Editing a nanobody against a DUF4326 domain-containing protein

Target, a DUF4326 domain-containing protein: MGRAKERIHMAIIHSIIGSNQEPSTVVVNKYKEPYDVYIGRGSLWGNPYTVQEHGRELCIAMYEQYIRARLHQEPDLYLQLLELKGKRLGCFCKPKPCHGDVLVRLIQEYSN

Starting nanobody: QVQLQESGGGLVQPGGSLRLSCAASGFPVDEYEMYWVRQAPEKGLEWVSTINYDEGDTYYKDSVKGRFTVSRDNAKNTLYLQMNSLKPEDAAQYYCARLVYDGGGKEIIDYRGQGTQVTVSS

Co-folded model of the target and the binder:
Amino acid sequence: MGRAKERIHMAIIHSIIGSNQEPSTVVVNKYKEPYDVYIGRGSLWGNPYTVQEHGRELCIAMYEQYIRARLHQEPDLYLQLLELKGKRLGCFCKPKPCHGDVLVRLIQEYSN
Amino acid sequence: QVQLQESGGGLVQPGGSLRLSCAASGFPVDEYEMYWVRQAPEKGLEWVSTINYDEGDTYYKDSVKGRFTVSRDNAKNTLYLQMNSLKPEDAAQYYCARLVYDGGGKEIIDYRGQGTQVTVSS
Repeated sequence: MGRAKERIHMAIIHSIIGSNQEPSTVVVNKYKEPYDVYIGRGSLWGNPYTVQEHGRELCIAMYEQYIRARLHQEPDLYLQLLELKGKRLGCFCKPKPCHGDVLVRLIQEYSN
Repeated sequence: QVQLQESGGGLVQPGGSLRLSCAASGFPVDEYEMYWVRQAPEKGLEWVSTINYDEGDTYYKDSVKGRFTVSRDNAKNTLYLQMNSLKPEDAAQYYCARLVYDGGGKEIIDYRGQGTQVTVSS
């Protein structure tokens, strides 16, 4: 609770002080926009679950449980997650929701 | 043993149609990002279209949008490229290719077939 409030206040401060000196972490469609890091299947960040089998909502929820467990079990993965901060994360999903949205949220969560 | 084999090329008049096939073995085609690429003598290798893993979203080079359609039949483990309204500039050797990414996220074509020739002339 306190960390969420501090994060909100820091975001407000950054907005007031100056036009975003740190780029946002965003998910982009690699076929529509340039990207920095690929996050789809075959990458470190790929979702092993499929929309065809589970539907989009459950597929993303299963990815979140999966990646959080990996972050708990693999000490170096946390540092690799933070390396994504401020980068354009390339996948195929946007504008639809996807596992990349989980990564963006986790980066924000673990940055504080 | 991963193998890709293209077929269906040939000679066609401008405005004509061809359907290319890519028979895959050694892997399920719906588990990979699959490309159609082409190479003309004066040009390097050129991306034409993609069909994605899972949901099979499709993407096309601007110059072929509306004329080309990529599809797959997972039961036959085969990709297709339907090419309509063919133009002389579409003449090339066409390849299907399997795309993977290295540890740094760089795109790599790890397998492609021998290709099939498409020739467009009156």

The target site offers aromatic rings (Tyr31, Tyr38, Phe92), positive charges (Lys30, Arg41, Arg56, Lys96) and backbone hydrogen-bond partners around Val51. The binder meets it mainly through its three variable loops, CDR1, CDR2 and CDR3. Numbering is sequential along each chain, not by an antibody scheme.

All structures and binding outcomes here are computed predictions, and none comes from an assay. Each design edits the parent, the best binder so far. Residues belong to the binder unless marked as the target's.

Problem 1. Glu33 in CDR1 forms a salt bridge with target Lys30 and a hydrogen bond with target Tyr31. Tyr53 in CDR2 lies against target Arg41 and Phe92, bonding to the arginine's backbone. What follows from editing glutamate 33 to tyrosine and tyrosine 53 to leucine?

Solution. Predicted binding is greatly reduced, and no reliable pose emerges. Removing polar anchors from two loops is the likely cause, though neither edit is isolated.

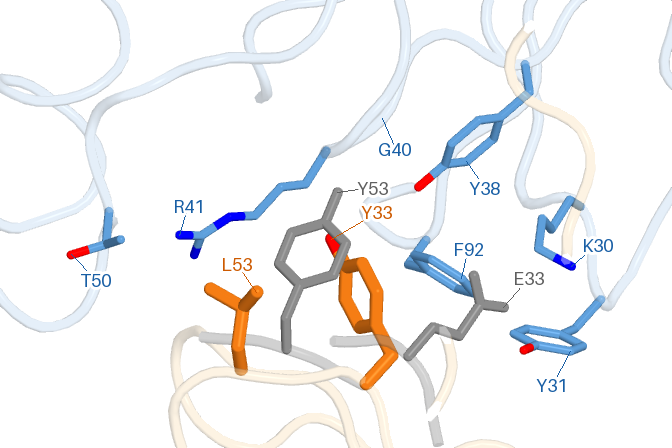
Glutamate 33 to tyrosine and tyrosine 53 to leucine, with old side chains gray, new ones orange, and target residues, including Lys30, Tyr31 and Arg41, blue. Only one of the repeated predictions is pictured each time, with dashes for its possible hydrogen bonds; a bond that most other predictions lack is treated as absent in the text.

Problem 2. Asp30 in CDR1 has no steady contact. Tyr59 in CDR2 rests on target Tyr31 and hydrogen-bonds to target Asn29 and the backbone of target Phe92. How do aspartate 30 to asparagine and tyrosine 59 to phenylalanine fare?

Solution. The design ranks better and becomes the parent. Asn30 grazes target Gln52, while Phe59 packs against target Tyr31 and Phe92. The ring may matter more than its hydroxyl, but either edit could be responsible.

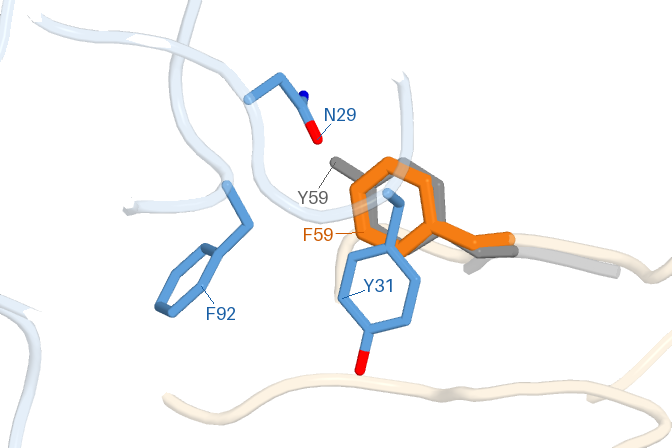
Tyrosine 59 to phenylalanine beside target Asn29, Tyr31 and Phe92.

Problem 3. Tyr35 in CDR1 contacts target Tyr31, and Asn52 in CDR2 contacts target Phe92. What comes of tyrosine 35 to aspartate with asparagine 52 to leucine?

Solution. The predicted loss is large. Leu52 reaches both target rings, but Asp35 leaves target Tyr31, which also loses its hydrogen bond from binder Thr50. A charge probably suits this aromatic patch poorly.

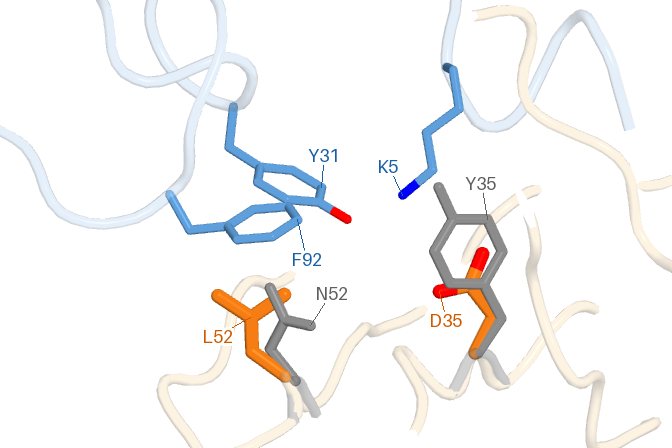
Tyrosine 35 to aspartate and asparagine 52 to leucine near target Tyr31 and Phe92, with the old binder overlaid on the new pose.

Problem 4. Tyr35 and Asn52 still touch target Tyr31 and Phe92, respectively. What about tyrosine 35 to leucine with asparagine 52 to methionine?

Solution. This design is predicted to bind better, and both edits carry forward. Leu35 only brushes target Tyr31, Glu33 gains packing there, and Met52 lies against target Phe92. Nonpolar side chains may fit well beside these rings, though their separate effects are unknown.

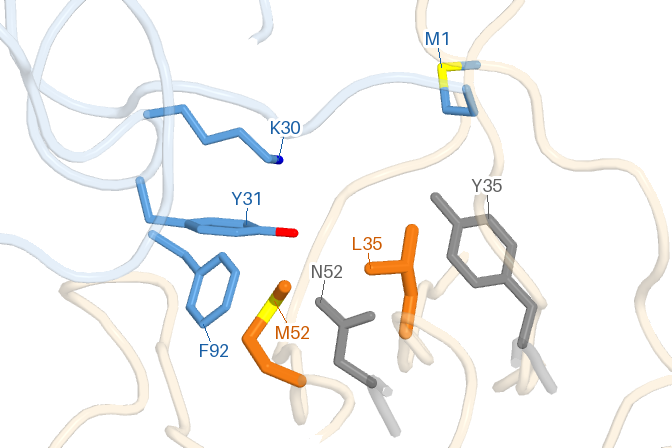
Tyrosine 35 to leucine and asparagine 52 to methionine near target Tyr31 and Phe92.

Problem 5. In CDR2, Asp54 touches target Thr50 and Val51 and bonds to the target backbone at Val51 and Gln52. Glu55 touches target Val51 and pairs with target Arg56. What do aspartate 54 to asparagine and glutamate 55 to arginine do?

Solution. The design ranks far worse and cannot be placed confidently. Removing two acids and adding a positive charge near target Arg56 plausibly turns attraction into repulsion.

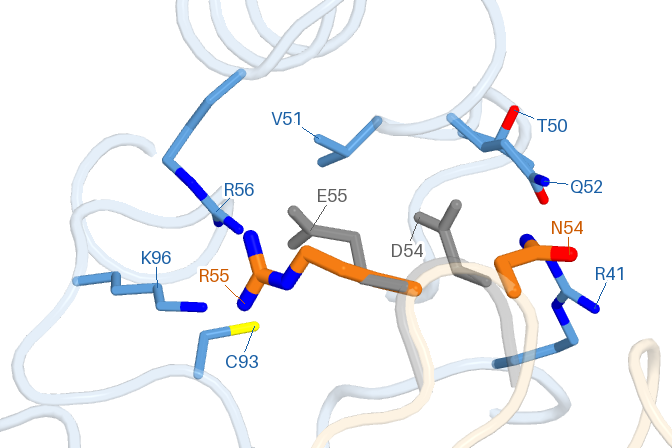
Aspartate 54 to asparagine and glutamate 55 to arginine, overlaid on the parent's pose near target Val51, Gln52 and Arg56.

Problem 6. In CDR3, Tyr101 lies against target Lys30 and Tyr38 and hydrogen-bonds to the lysine, while Ile109 has no steady partner. How do tyrosine 101 to threonine and isoleucine 109 to threonine fare?

Solution. Predicted binding is reduced. Thr101 keeps target Tyr38 and trades target Lys30 for packing and a backbone bond at target Gly42. Thr109 remains unengaged. The cost could lie in that trade or in an altered loop shape.

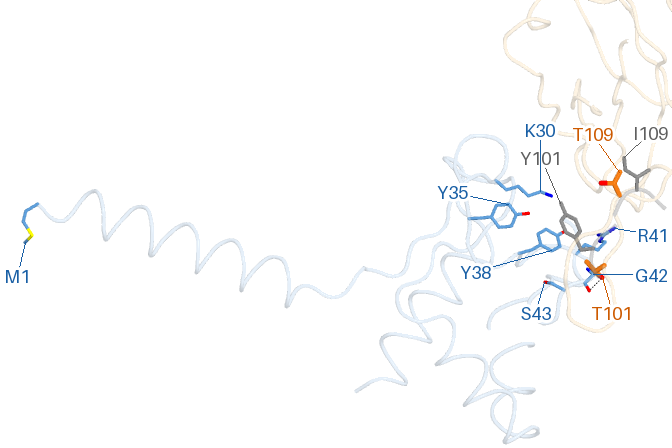
Tyrosine 101 and isoleucine 109, each to threonine, with target Lys30, Tyr38 and Gly42.

Problem 7. Glu33 pairs with target Lys30 and bonds to target Tyr31. What does glutamate 33 to glutamine do alone?

Solution. The design is expected to be a weaker binder. The pose shifts, and Gln33 hydrogen-bonds to target Tyr38 instead. Since the side chains are similar in size, the missing charge probably explains the loss.

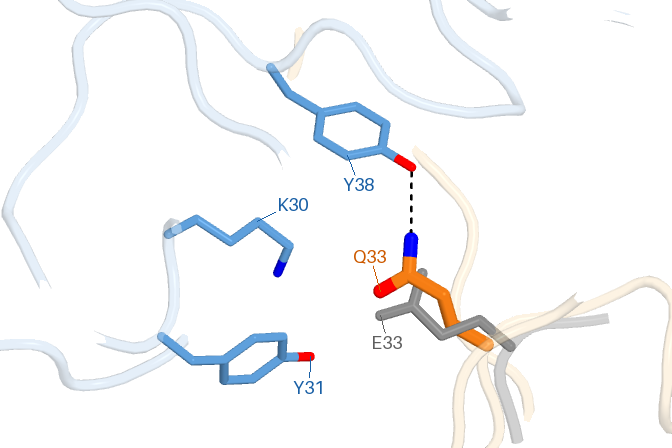
Glutamate 33 to glutamine beside target Lys30, Tyr31 and Tyr38.

Problem 8. Tyr53 engages target Arg41 and Phe92, while Ile108 in CDR3 has no steady contact. What follows from tyrosine 53 to leucine with isoleucine 108 to phenylalanine?

Solution. This is predicted to bind far worse. In a shifted pose, Leu53 retains only packing against target Arg41, Phe108 meets target Lys5, and Asp54 loses target Val51. Both designs containing Leu53 fare badly, suggesting that tyrosine helps seat CDR2, although neither tests it alone.

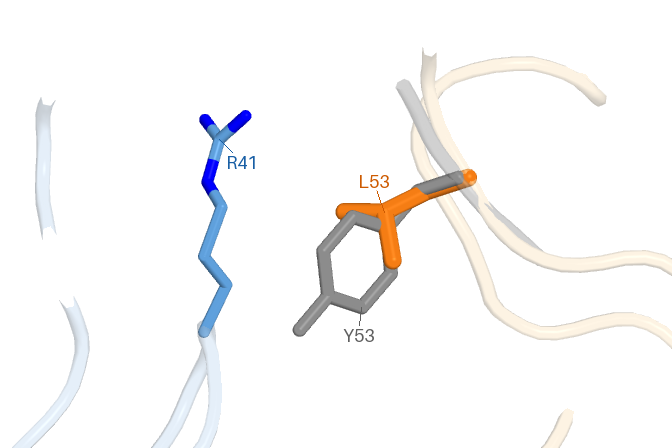
Tyrosine 53 to leucine beside target Arg41, with the old binder overlaid on the new pose.

Problem 9. Phe59 touches target Asn29, Tyr31 and Phe92, and Tyr101 engages target Lys30 and Tyr38. What comes of phenylalanine 59 to leucine with tyrosine 101 to phenylalanine?

Solution. A large predicted loss follows, and the pose moves. Leu59 keeps only target Tyr31. Phe101 leaves target Lys30 and lies against target Tyr38, Gly42 and Ser43. The missing ring at 59, the missing hydroxyl at 101, or both may be responsible.

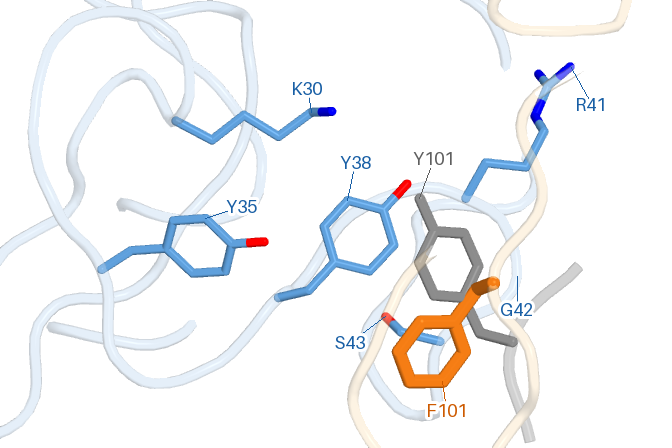
Tyrosine 101 to phenylalanine near target Lys30, Tyr38, Gly42 and Ser43.

Problem 10. Met52 rests on target Phe92, and Ile108 lacks a steady partner. How do methionine 52 to glutamate and isoleucine 108 to valine fare?

Solution. Predicted binding is improved, giving a new parent. The pose shifts, Glu52 keeps the contact with target Phe92, and Val108 skims target residues 5 to 8. Glu55 regains a salt bridge to target Lys96 that was lost in design 2. A more acidic CDR2 may suit this positive surface, but neither edit is isolated.

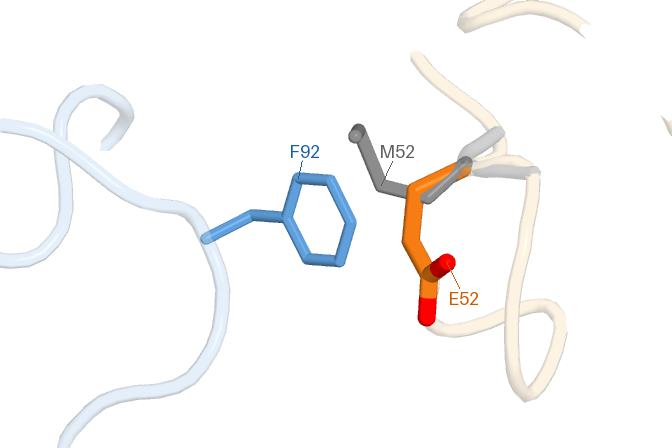
Methionine 52 to glutamate beside target Phe92, with the old binder overlaid on the new pose.

Problem 11. Tyr101 still bonds to target Lys30 and touches target Tyr38. What does tyrosine 101 to serine do?

Solution. It brings a predicted gain and is kept. Ser101 sits against target Tyr38 and Gly42 in a shifted pose, while Gly105 and Lys106 gain hydrogen bonds to the target backbone at Tyr38 and Asp36, respectively. Serine may let CDR3 settle closer. Smallness alone may not suffice, since threonine ranked worse, albeit with a second edit and another parent.

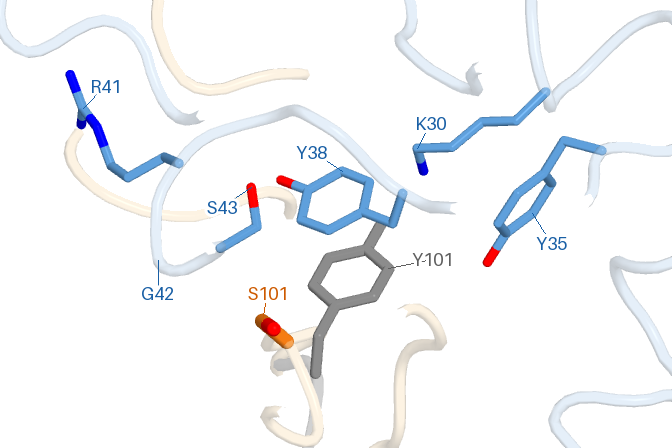
Tyrosine 101 to serine near target Lys30, Tyr38 and Gly42.

Problem 12. Leu99 in CDR3 lightly touches target Lys30 and Tyr31. What about leucine 99 to histidine?

Solution. The design ranks worse. His99 makes the same faint contacts, and Glu33 adds a hydrogen bond to target Tyr38. The contacts do not explain this result.

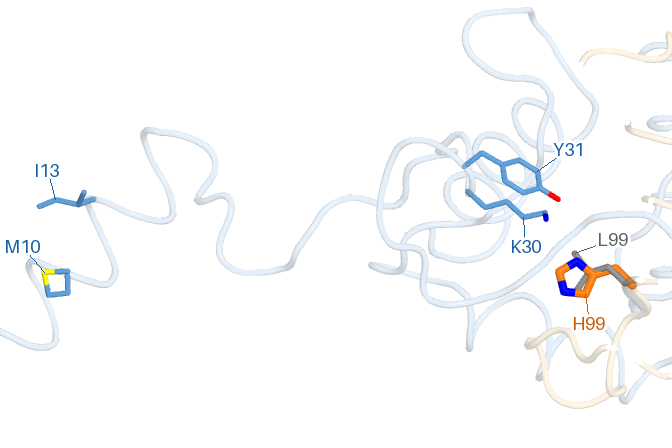
Leucine 99 to histidine near target Lys30 and Tyr31.

Problem 13. Binder Thr50 in CDR2 packs against and bonds to target Tyr31. Glu55 touches target Val51 and pairs with target Arg56 and Lys96. What follows from threonine 50 to leucine with glutamate 55 to aspartate?

Solution. Predicted binding is sharply reduced, with no dependable pose. Leucine lacks the bonding hydroxyl, and the shorter acid may not reach both partners. Either could matter.

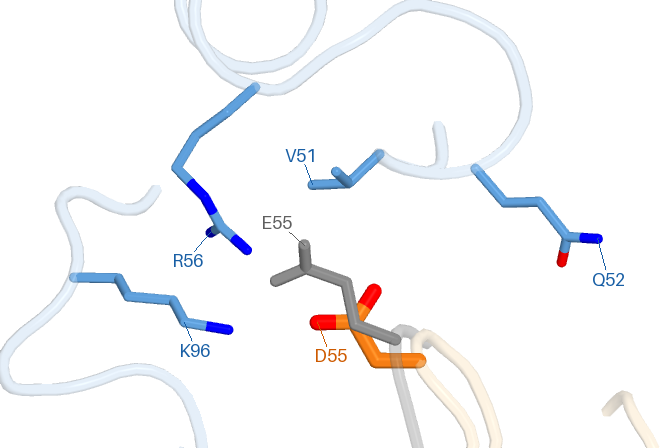
Glutamate 55 to aspartate with target Val51, Arg56 and Lys96.

Problem 14. Phe59 lies against target Tyr31 and Phe92, while Ile109 makes no steady contact. How do phenylalanine 59 to tyrosine and isoleucine 109 to phenylalanine fare?

Solution. The design is expected to be a much weaker binder. Tyr59 adds a bond to the backbone of target Phe92, and Phe109 finds no steady partner. The pose shifts, separating Asp57 from target Lys96 and Glu55 from target Val51, which may outweigh the new bonds.

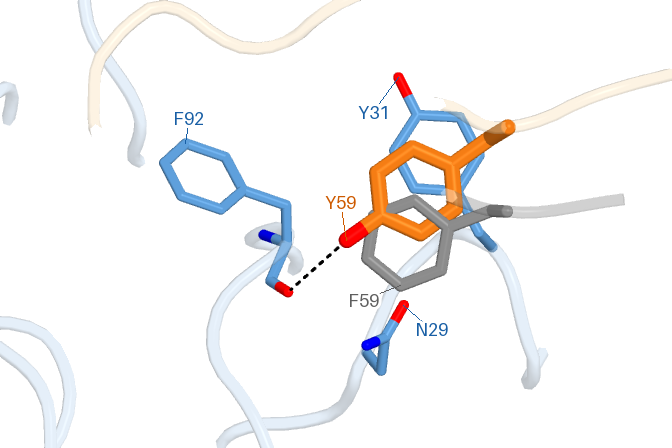
Phenylalanine 59 to tyrosine beside target Asn29, Tyr31 and Phe92.

Problem 15. Phe59 touches the same two target rings, and Ser101 touches target Tyr38 and Gly42. What comes of phenylalanine 59 to tyrosine with serine 101 to arginine?

Solution. It ranks far worse, although Tyr59 recovers both original hydrogen bonds. Arg101 bonds to target Tyr35 but brings positive charge near target Lys30. The pose moves, and Gly105 and Lys106 lose their bonds to the target backbone. Repulsion and bulk are plausible causes, and Tyr59 may contribute.

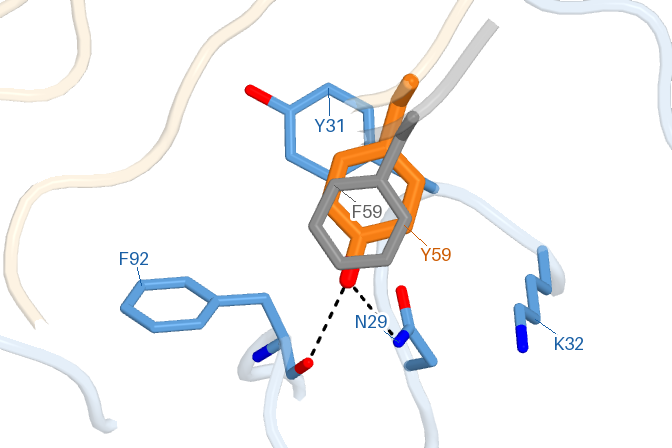
Phenylalanine 59 to tyrosine with target Asn29, Tyr31, Lys32 and Phe92.

Problem 16. Glu107 in CDR3 pairs with target Lys30, bonds to target Tyr35 and touches target Tyr38. What does glutamate 107 to isoleucine do?

Solution. The predicted loss is large. Ile107 packs against all three residues without the salt bridge or hydrogen bond, and Lys106 loses target Asp36. Packing apparently cannot replace the acid.

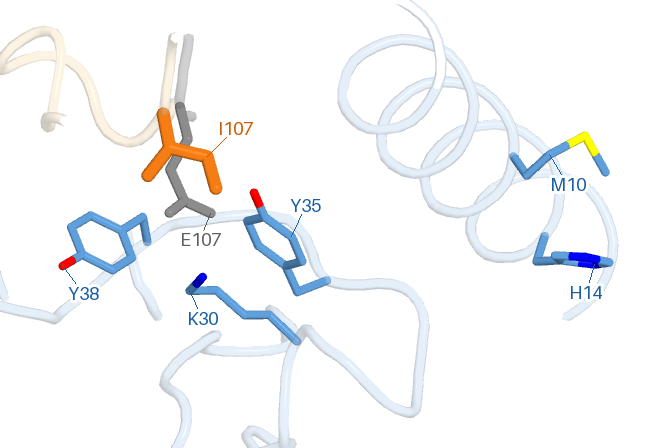
Glutamate 107 to isoleucine beside target Lys30, Tyr35 and Tyr38.

Design 11 is the best overall and is predicted to bind far better than the start. It carries Asn30, Leu35, Glu52, Phe59, Ser101 and Val108.

Final nanobody: QVQLQESGGGLVQPGGSLRLSCAASGFPVNEYEMLWVRQAPEKGLEWVSTIEYDEGDTFYKDSVKGRFTVSRDNAKNTLYLQMNSLKPEDAAQYYCARLVSDGGGKEVIDYRGQGTQVTVSS

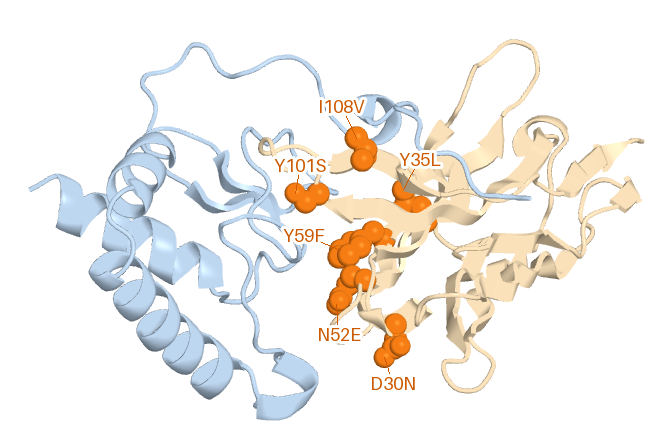
The final complex, with the target pale blue, the binder pale orange, and side chains that differ from the start as orange spheres.

The predictions favor a binder that meets this target's positive charges with acids. The clearest cases are Glu33 and Glu107, which share target Lys30. In CDR2, Glu55 and Asp57 meet target Lys96, Glu55 also reaches target Arg56, and Asp54 holds the target backbone. Around target Tyr31 and Phe92, the models place Trp47, a small hydroxyl-bearing Thr50, Glu52, Tyr53 and Phe59, though support here comes only from contacts and paired edits. Serine at 101 is favored, probably because it lets CDR3 bond along the target backbone.

The predictions argue against neutralizing the acids at 33 and 107 or placing histidine at 99. Less directly, they disfavor positive charge at 55 or 101, aspartate at 35, leucine at 50, 53 or 59, and a return to tyrosine at 59, despite its extra hydrogen bonds.